Q: The target is a phosphoglycerate mutase from Bacillaceae, possibly one domain of it, with this sequence: MKVLLIRHGVTSWNKEKRAQGSADIPLDEEGKAQARMLAARLKGEKWDVLCASPLLRAVETAEIIQYSVGAPVFYTDERLKEVDGGQIEGTTEEERVARWGKEWRGIDLGIEKPDKIMERTQDFMAALLNKSKGKRVIVVTHGGWIGNWLKAEEVEGVEGNLDNTSLTELEWRDGNWLCHTFNCVRHLSD
The starting binder is a 94-residue miniprotein: MLTEEQKEQLKKAEKKLGKKFIPEVFEELEENKEELIKEGYLEHKKDYEEDGKKYKILIVANDGNVYVQIQSEGDIFVFTLDADTLELIDVEEF

Co-folded model of the target and the binder:
């Protein structure tokens, strides 16, 4: 099985450096343009499944890609949602420090716990492996989702942050995830 | 012609979806057949509710096939039809 993990296009809250989490912020016009550039890169490639987070920014990115690839299967799944940010949603780092102090990360602000994130990300990918064996799959989700899943699976060769519309290419082979490409945004340069 | 495994998948789909799909879907496919063949890609989305069940239907034409995706209550089935004849050639659960 071959999987592309895609982080959604840019939103206004990305530009403002606001935590988004489960807040349903749409793509801005730059984010839509990024998604169109990625879609153009993927045009003419055969993809069997396109699935996305149900959050609007991911759905909008996925729909733009779908127009170019025309995958026979297109659906959303709740397990693909971003890490729930609890009380920090809508805030900047500066606002969090002003409200809760420099050590705010040590306070329980209702942020989704790592065990829950690991469980649902791994559950989704295990289900995908079982249902789409031998298929080529595009997954449109979030930076927190991708980063946490890659860490939970101990995927080699994946370090650093994920850019908006970045493409991470993975292959399931012999019981392991192999990363062929990490955080690629070359569609944005052309 | 469906294999025995594909016939089992069809029965499973009909049981889980709660009905035989598709007099209306096949009628819509027939009405759009020429556009599907000419364009090489056509996406139709239709949401509806029957007997308290919600159904999402997606129709995609690609690679000489027509794919009818039907989703209800977390179940997803894809029916693969020949684009020229509209004969059912595969049924798959996702």
């Amino acid at each position: 099985m071959k999987v592309l993990l895609i982080r959604h296009g840019v939103t206004s809250w990305n530009k403002e450096k606001r935590a988004q989490g489960s807040a349903d912020i749409p793509l801005d016009e730059e984010g839509k343009a990024q998604a169109r550039m990625l879609a153009a890169r993927l045009k003419g490639e055969k993809w069997d499944v396109l699935c996305a987070s149900p959050l609007l920014r991911a759905v909008e990115t996925a729909e733009i890609i779908q127009y170019s690839v025309g995958a026979p299967v297109f659906y959303t799944d709740e397990r693909l949602k971003e890490v729930d940010g609890g009380q920090i949603e809508g805030t900047t780092e500066e606002e969090r420090v002003a409200r809760w102090g420099k050590e705010w990360r040590g306070i329980d602000l209702g942020i989704e716990k790592p065990d829950k994130i690991m469980e649902r990300t791994q559950d989704f990918m295990a289900a995908l492996l079982n249902k789409s064996k031998g298929k080529r799959v595009i997954v449109v989700t979030h930076g927190g989702w991708i980063g946490n899943w890659l860490k939970a699976e101990e995927v080699e060769g994946v370090e650093g942050n994920l850019d908006n519309t970045s493409l991470t290419e993975l292959e399931w082979r012999d019981g392991n995830w192999l990363c062929h490409t990490f955080n690629c945004v070359r569609h944005l340069s052309d | 012609m469906l294999t025995e495994e594909q016939k089992e998948q069809l029965k499973k789909a009909e049981k889980k979806l709660g009905k035989k799909f598709i007099p209306e879907v096949f009628e819509e496919l027939e009405e759009n057949k020429e556009e599907l063949i000419k364009e090489g890609y056509l996406e139709h989305k239709k949401d509806y509710e029957e007997d308290g069940k919600k159904y999402k239907i997606l129709i995609v034409a690609n690679d000489g096939n027509v794919y009818v995706q039907i989703q209800s209550e977390g179940d997803i089935f894809v029916f693969t039809l020949d684009a020229d004849t509209l004969e059912l050639i595969d049924v798959e659960e996702f």
What is this target, and where does the binder sit?

A: Phosphoglycerate mutases are best known for shifting a phosphate between two positions of phosphoglycerate in glycolysis. The site combines a helical stretch, Glu63 and Gln66 to Val69, with a loop, Gly70 to Pro72, and strand residues Val49 and Val73 to Tyr75. Lys46, Lys131 and Lys135 add positive charge around it, and Glu63 adds negative charge. Both the structures and the verdicts here come from computation; nobody has measured an affinity, so every statement about binding is a prediction.

Q: Start with four swaps together: arginine in place of Tyr41, asparagine in place of Asp63, phenylalanine in place of Tyr67 and alanine in place of Gln69. How would they change the predicted interaction with the target?

A: In the starting design, the binder's Tyr41 rests against target Gly70, Asp63 forms a salt bridge with Lys46, Tyr67 lies against Pro72, and the Gln69 side chain hydrogen-bonds to the backbone of Phe74. The variant is predicted to weaken binding greatly, so the start remains the incumbent. The model gives no reliable placement for the new residues. Asparagine has no charge to offer Lys46 and alanine cannot replace glutamine's hydrogen bond, which may contribute, but the four effects can't be separated.

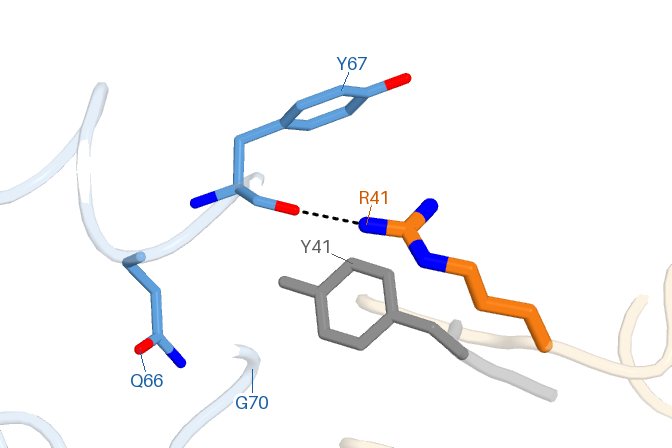
Arginine in place of Tyr41, with the old side chain in gray, the new one in orange and target residues Gln66, Tyr67 and Gly70 in blue. Throughout, dashed lines are the polar contacts of just the one model drawn; some don't hold up in repeat predictions, and the text doesn't count them.

Q: What's the verdict on leucine in place of Tyr41 together with tyrosine in place of Lys45?

A: Tyr41 touches Gly70, and Lys45, on the first strand, pairs with the target's Glu63. The verdict is neutral: predicted binding is about unchanged, and the incumbent stays. Leu41 still covers Gly70, while Tyr45 has no lasting contact. The salt bridge to Glu63 may therefore matter little, though a gain from one swap could be hiding a loss from the other.

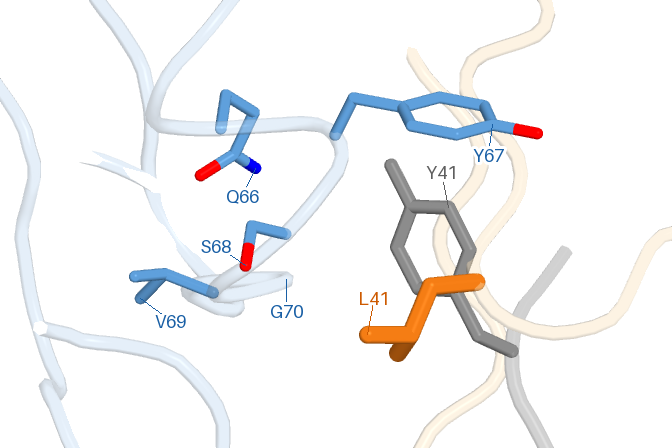
Leucine in place of Tyr41, near target residues Gln66 to Gly70.

Q: Take serine in place of Tyr41, isoleucine in place of Gln69, tyrosine in place of Glu93 and glutamate in place of Phe94. Is this variant predicted to bind the target less well than the incumbent?

A: Tyr41 and Gln69 have the roles already described. Glu93 makes no steady contact, but Phe94 sits against Val49 and Val73, and its backbone hydrogen-bonds to Lys131. Yes, the prediction is much weaker binding, and the swaps are dropped. No dependable pose emerges. A charged glutamate is probably a poor substitute for phenylalanine beside two valines, but it shares the blame with three other swaps.

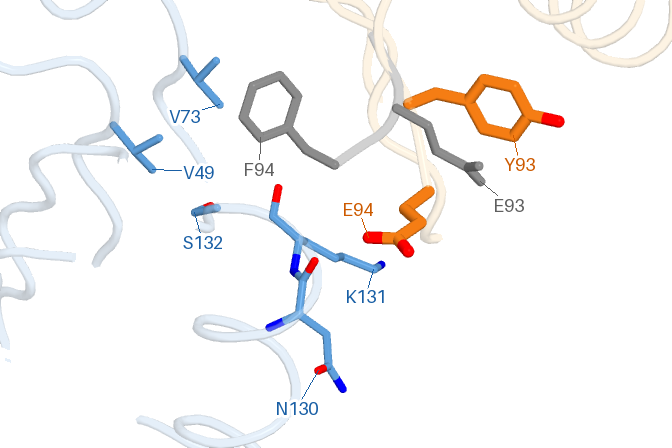
Glutamate in place of Phe94 and tyrosine in place of Glu93, laid onto the earlier design's pose near target Val49, Val73 and Lys131.

Q: How would a single swap, threonine in place of Val78, change the predicted interaction?

A: Val78, on the fourth strand, only grazes the target's Val73. Even so, the swap is predicted to weaken binding, and the incumbent stands. The model can't place Thr78 reliably. Threonine is close to valine in size but more polar, so the likely cost is a less greasy surface facing Val73.

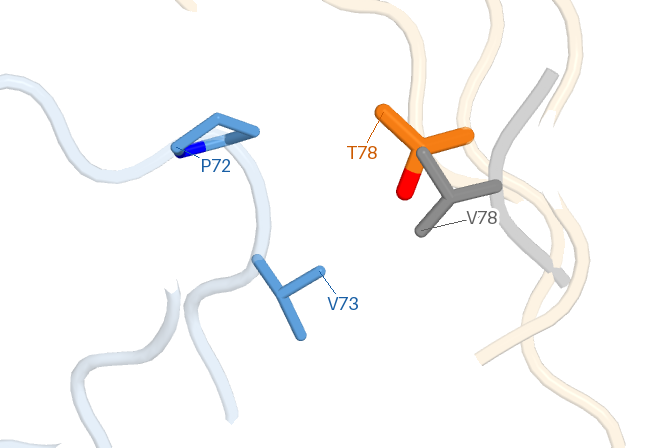
Threonine in place of Val78, beside target Pro72 and Val73.

Q: What's the verdict on leucine in place of Gln69 with valine in place of Glu92?

A: Gln69 holds the backbone of Phe74 through its side chain, and Glu92 forms a salt bridge with Lys135. Unfavourable: predicted binding is much weaker, and neither swap is kept. The pose is unreliable, but the chemistry offers a plausible reason, since neither aliphatic side chain can make the polar contact it replaces. Which loss matters more is unknown.

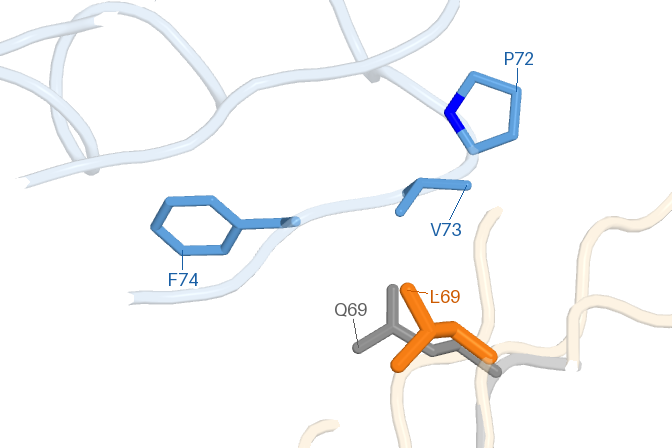
Leucine in place of Gln69, laid onto the earlier design's pose near target Pro72, Val73 and Phe74.

Q: Next come lysine in place of Glu43, isoleucine in place of Val60 and aspartate in place of Tyr67. Is that variant predicted to bind less well than the incumbent?

A: Glu43 lightly brushes Gln66 and Phe74, Val60 sits against Gly70, and Tyr67 covers Pro72. Yes, much less well, by prediction, so the incumbent is unchanged. None of the new side chains is placed with any certainty. Aspartate lacks the ring that tyrosine lays against Pro72, which may be part of the trouble, but the other two swaps could also contribute.

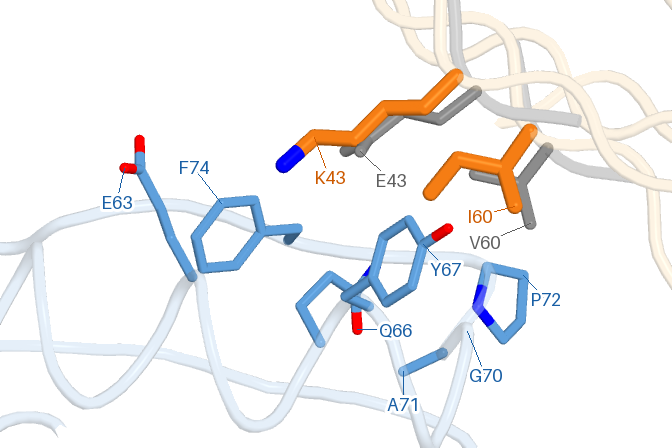
Isoleucine in place of Val60 and lysine in place of Glu43, near target Glu63, Gln66, Gly70 and Pro72.

Q: How would tryptophan in place of Phe94 change the predicted interaction?

A: Phe94 touches Val49 and Val73 and has its backbone hydrogen bond to Lys131. The swap is predicted to strengthen binding, and this variant becomes the incumbent. Trp94 keeps both valines and adds Lys135, although the hydrogen bond to Lys131 is no longer seen. The larger aromatic surface probably makes up for it.

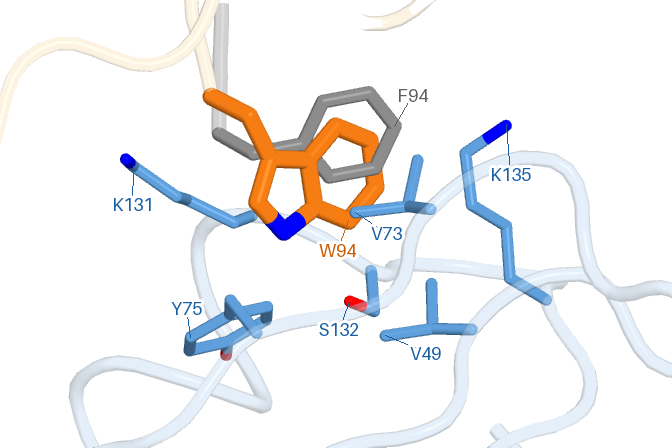
Tryptophan in place of Phe94, among target residues Val49, Val73, Tyr75, Lys131 and Lys135.

Q: With Trp94 in place, what's the verdict on glutamine in place of Glu43?

A: Glu43 makes only slight contact with Gln66 and Tyr67. Neutral: predicted binding is about the same, and the swap isn't carried forward. Gln43 brushes the same two residues and now Glu63 as well. Contacts this light, before and after, fit a small effect.

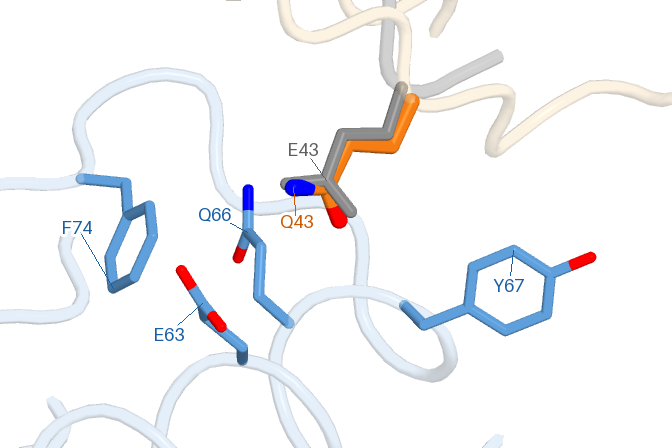
Glutamine in place of Glu43, near target Glu63, Gln66, Tyr67 and Phe74.

Q: Now that same glutamine in place of Glu43 returns, joined by leucine in place of Tyr41, aspartate in place of His44 and glutamine in place of Asn62. Is this variant predicted to bind less well than the incumbent?

A: In the incumbent, Tyr41's side chain hydrogen-bonds to the backbone of Gln66 and the residue touches Tyr67 and Gly70. Glu43 and Asn62 make slight contacts, the latter with Gly70, and His44 makes none that lasts. No, it is predicted to bind better, and all four swaps carry forward. Leu41 keeps only Gly70, but Gln43 now hydrogen-bonds to the backbone of Gln66 and Tyr67 and lies against both and Gly70. Gln62 and the unchanged Val60 reach Pro72. The smaller leucine may leave room for Gln43, but the gain belongs to the set.

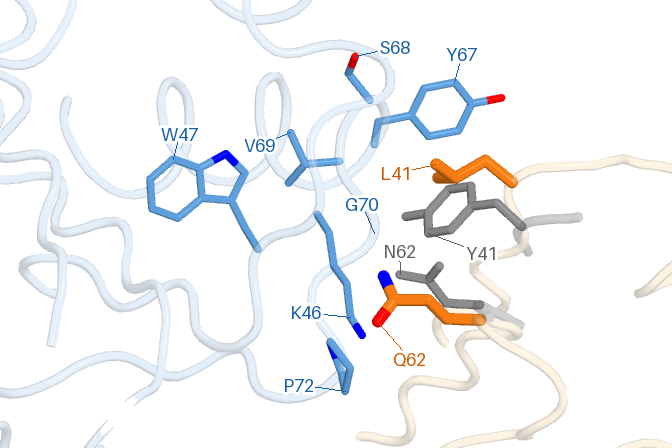
Leucine in place of Tyr41 and glutamine in place of Asn62, near target Tyr67, Gly70 and Pro72.

Q: How would histidine in place of Leu41, serine in place of Gln43, tyrosine in place of Gln62 and phenylalanine in place of Val78 change the predicted interaction?

A: Leu41 sits on Gly70, Gln43 holds Gln66, Tyr67 and Gly70, Gln62 rests on Pro72, and Val78 lies against Val73. Together the swaps are predicted to weaken binding greatly, so the incumbent stays. The pose can't be trusted. Serine is too short to replace glutamine's reach, one possible factor among four.

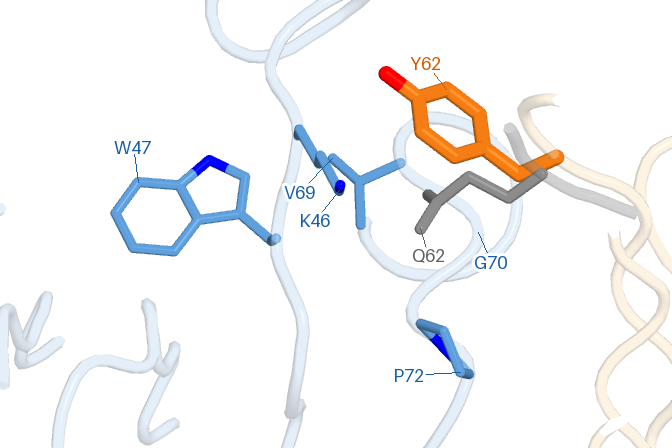
Tyrosine in place of Gln62, laid onto the earlier design's pose near target Lys46, Gly70 and Pro72.

Q: What's the verdict on leucine in place of Gln9, isoleucine in place of Phe21 and lysine in place of Asn65?

A: The first two sit on the binder's helices and the third on its third strand; none has a steady target contact. Favourable: predicted binding improves, and all three are kept. The new residues don't touch the target either. Gln43 gains a hydrogen bond to the side chain of Gln66, but the contacts don't show how these swaps would cause that.

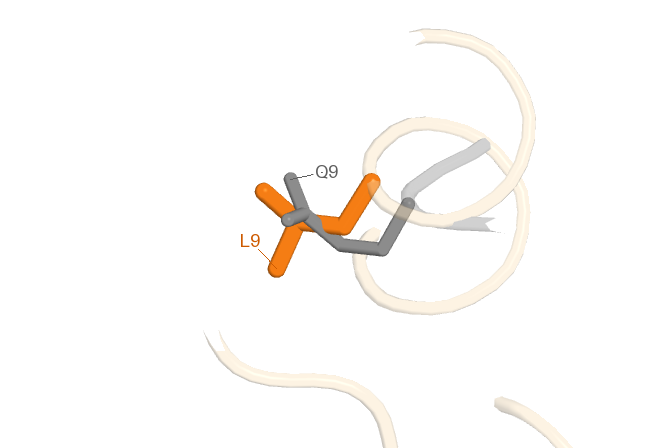
Leucine in place of Gln9, with no target residue close enough to be drawn.

Q: Consider asparagine in place of Lys45, methionine in place of Tyr67, and aspartate in place of both Glu92 and Glu93. Is the variant predicted to bind less well than the incumbent?

A: Lys45 now only grazes Glu63. Tyr67 covers Pro72, Glu92 pairs with Lys135, and Glu93's backbone hydrogen-bonds to Lys131. Yes, less well, by prediction, and the incumbent holds. Met67 still touches Pro72, while Asp92 pairs with Lys131 instead of Lys135. Asp93 keeps its backbone bond and adds a salt bridge to Lys131. Asn45 has no steady contact, and Val78 lets go of Val73. Extra charge pairing evidently doesn't rescue the set, and no single swap can be blamed.

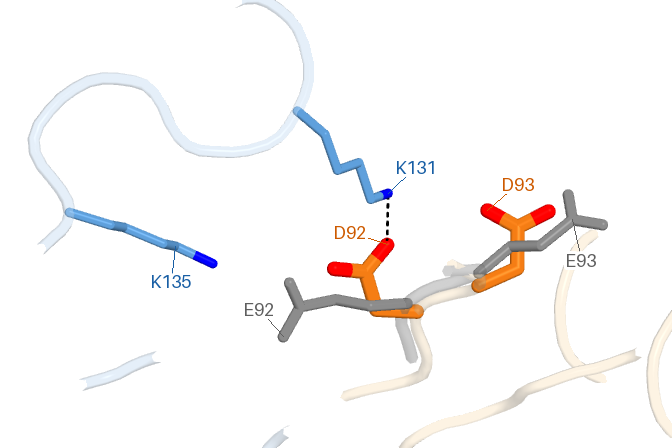
Aspartate in place of Glu93 and Glu92, near target Lys131 and Lys135.

Q: How would aspartate in place of Glu93 with asparagine in place of Trp94 change the predicted interaction?

A: Glu93 has its backbone bond to Lys131, and Trp94 now covers Val49, Val73, Tyr75 and Lys131. The pair is predicted to weaken binding greatly and is dropped. Asn94 keeps only a backbone hydrogen bond to Lys131, Asp93 has no steady contact, and Val78 loses Val73, though Leu41 regains Gly70. Losing the large aromatic surface is the likeliest reason.

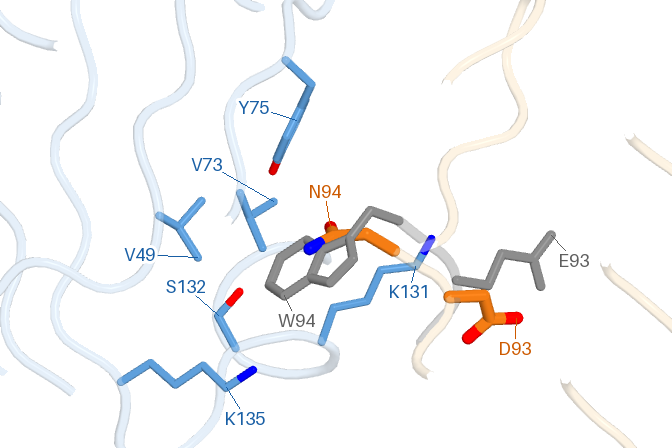
Asparagine in place of Trp94 and aspartate in place of Glu93, near target Val49, Val73, Tyr75 and Lys131.

Q: What's the verdict on lysine in place of Ile37 and glutamate in place of Gln71?

A: Ile37, on the second helix, and Gln71, on the third strand, make no steady target contact. Favourable: binding is predicted to improve, and both swaps carry forward. Neither new residue reaches the target. Leu41 settles on Gly70 again, but that alone doesn't explain the gain.

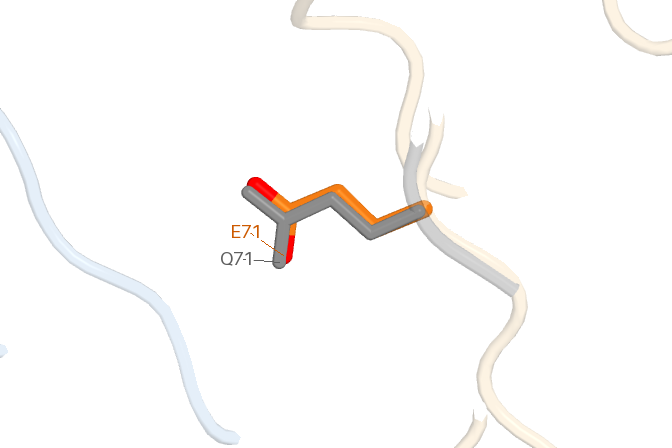
Glutamate in place of Gln71, with no target residue close enough to be drawn.

Q: Is a variant with leucine in place of Ala61 and valine in place of Trp94 predicted to bind less well than the incumbent?

A: Ala61 has no steady contact, whereas Trp94 spans Val49, Val73, Tyr75 and Lys131. Yes, much less well, by prediction; the incumbent remains. Val94 still meets Val73 and Tyr75 but loses Val49 and Lys131, and Val78 loses Val73. Valine is greasy but small, so lost coverage is a likely cause, with Leu61 a possible contributor.

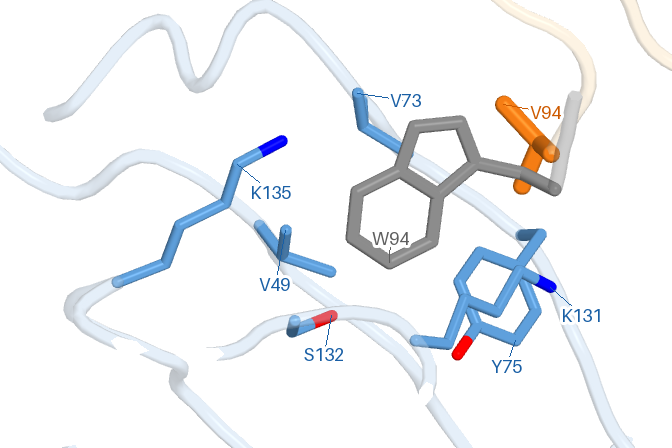
Valine in place of Trp94, near target Val49, Val73, Tyr75 and Lys131.

Q: And threonine in place of Gln43, serine in place of Val60, valine in place of Tyr67 and phenylalanine in place of Gln69: how would they change the predicted interaction?

A: Gln43 hydrogen-bonds to both the backbone and side chain of Gln66, Val60 touches Gly70 and Pro72, Tyr67 covers Pro72, and Gln69 holds Phe74's backbone. The variant is predicted to weaken binding greatly, and none of it is kept. No trustworthy pose results. Phenylalanine can't supply the hydrogen bond of Gln69's side chain, a plausible share of a loss spread over four positions.

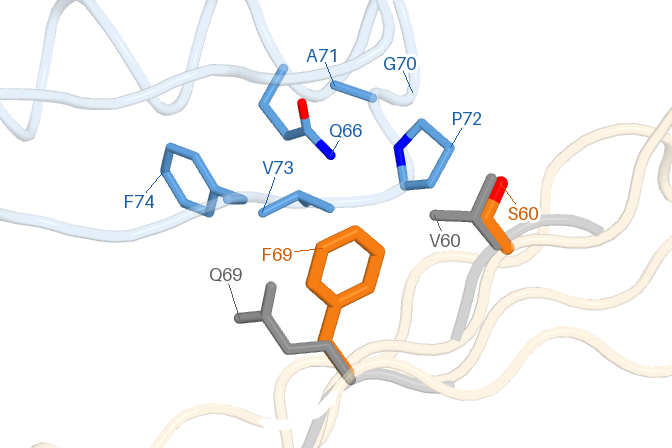
Phenylalanine in place of Gln69 and serine in place of Val60, laid onto the earlier design's pose near target Gly70, Pro72 and Phe74.

Q: Which design stands at the end?

A: The incumbent carrying lysine at 37 and glutamate at 71, along with the earlier kept swaps, is the overall best. It is predicted to bind far better than the start: MLTEEQKELLKKAEKKLGKKIIPEVFEELEENKEELKKEGLLQDKKDYEEDGKKYKILIVAQDGKVYVQIESEGDIFVFTLDADTLELIDVEEW

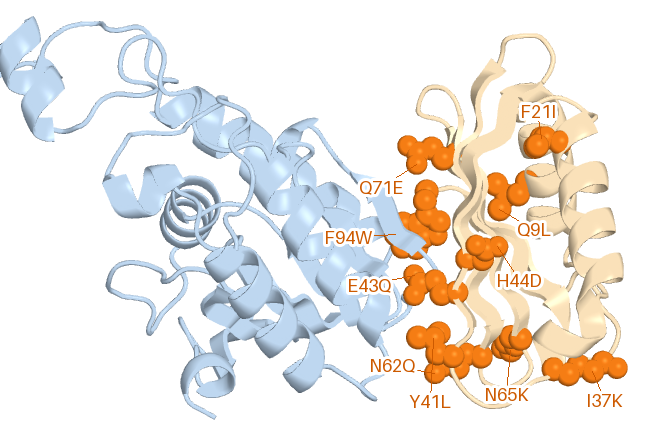
The whole final complex, with the target pale blue, the binder pale orange and the side chains that differ from the start shown as orange spheres.

Q: What does this target want from a binder?

A: The predictions favor a broad aromatic at binder position 94, against the target's Val49, Val73 and Tyr75. Tryptophan beats phenylalanine there in a direct comparison, while glutamate, asparagine and valine all appear in variants predicted to be much weaker. They also favor a small greasy residue at 78: valine outdoes threonine in a direct test.

Other positions carry more doubt, because their swaps come in groups. Gln69 is best left alone, since every variant replacing it fares much worse. Tyr67 over Pro72 and Val60 by Gly70 also look worth keeping, as do the acids Asp63 and Glu92, facing Lys46 and Lys135. Leucine at 41 suits Gly70, and glutamine at 43 suits Gln66, though that glutamine is neutral when tried alone. Lys45 seems more negotiable.

What the predictions advise against is trimming the aromatic at 94 or, with less certainty, trading Gln69's polar side chain for a greasy one. Swaps away from the interface can also help, for reasons the contacts leave open.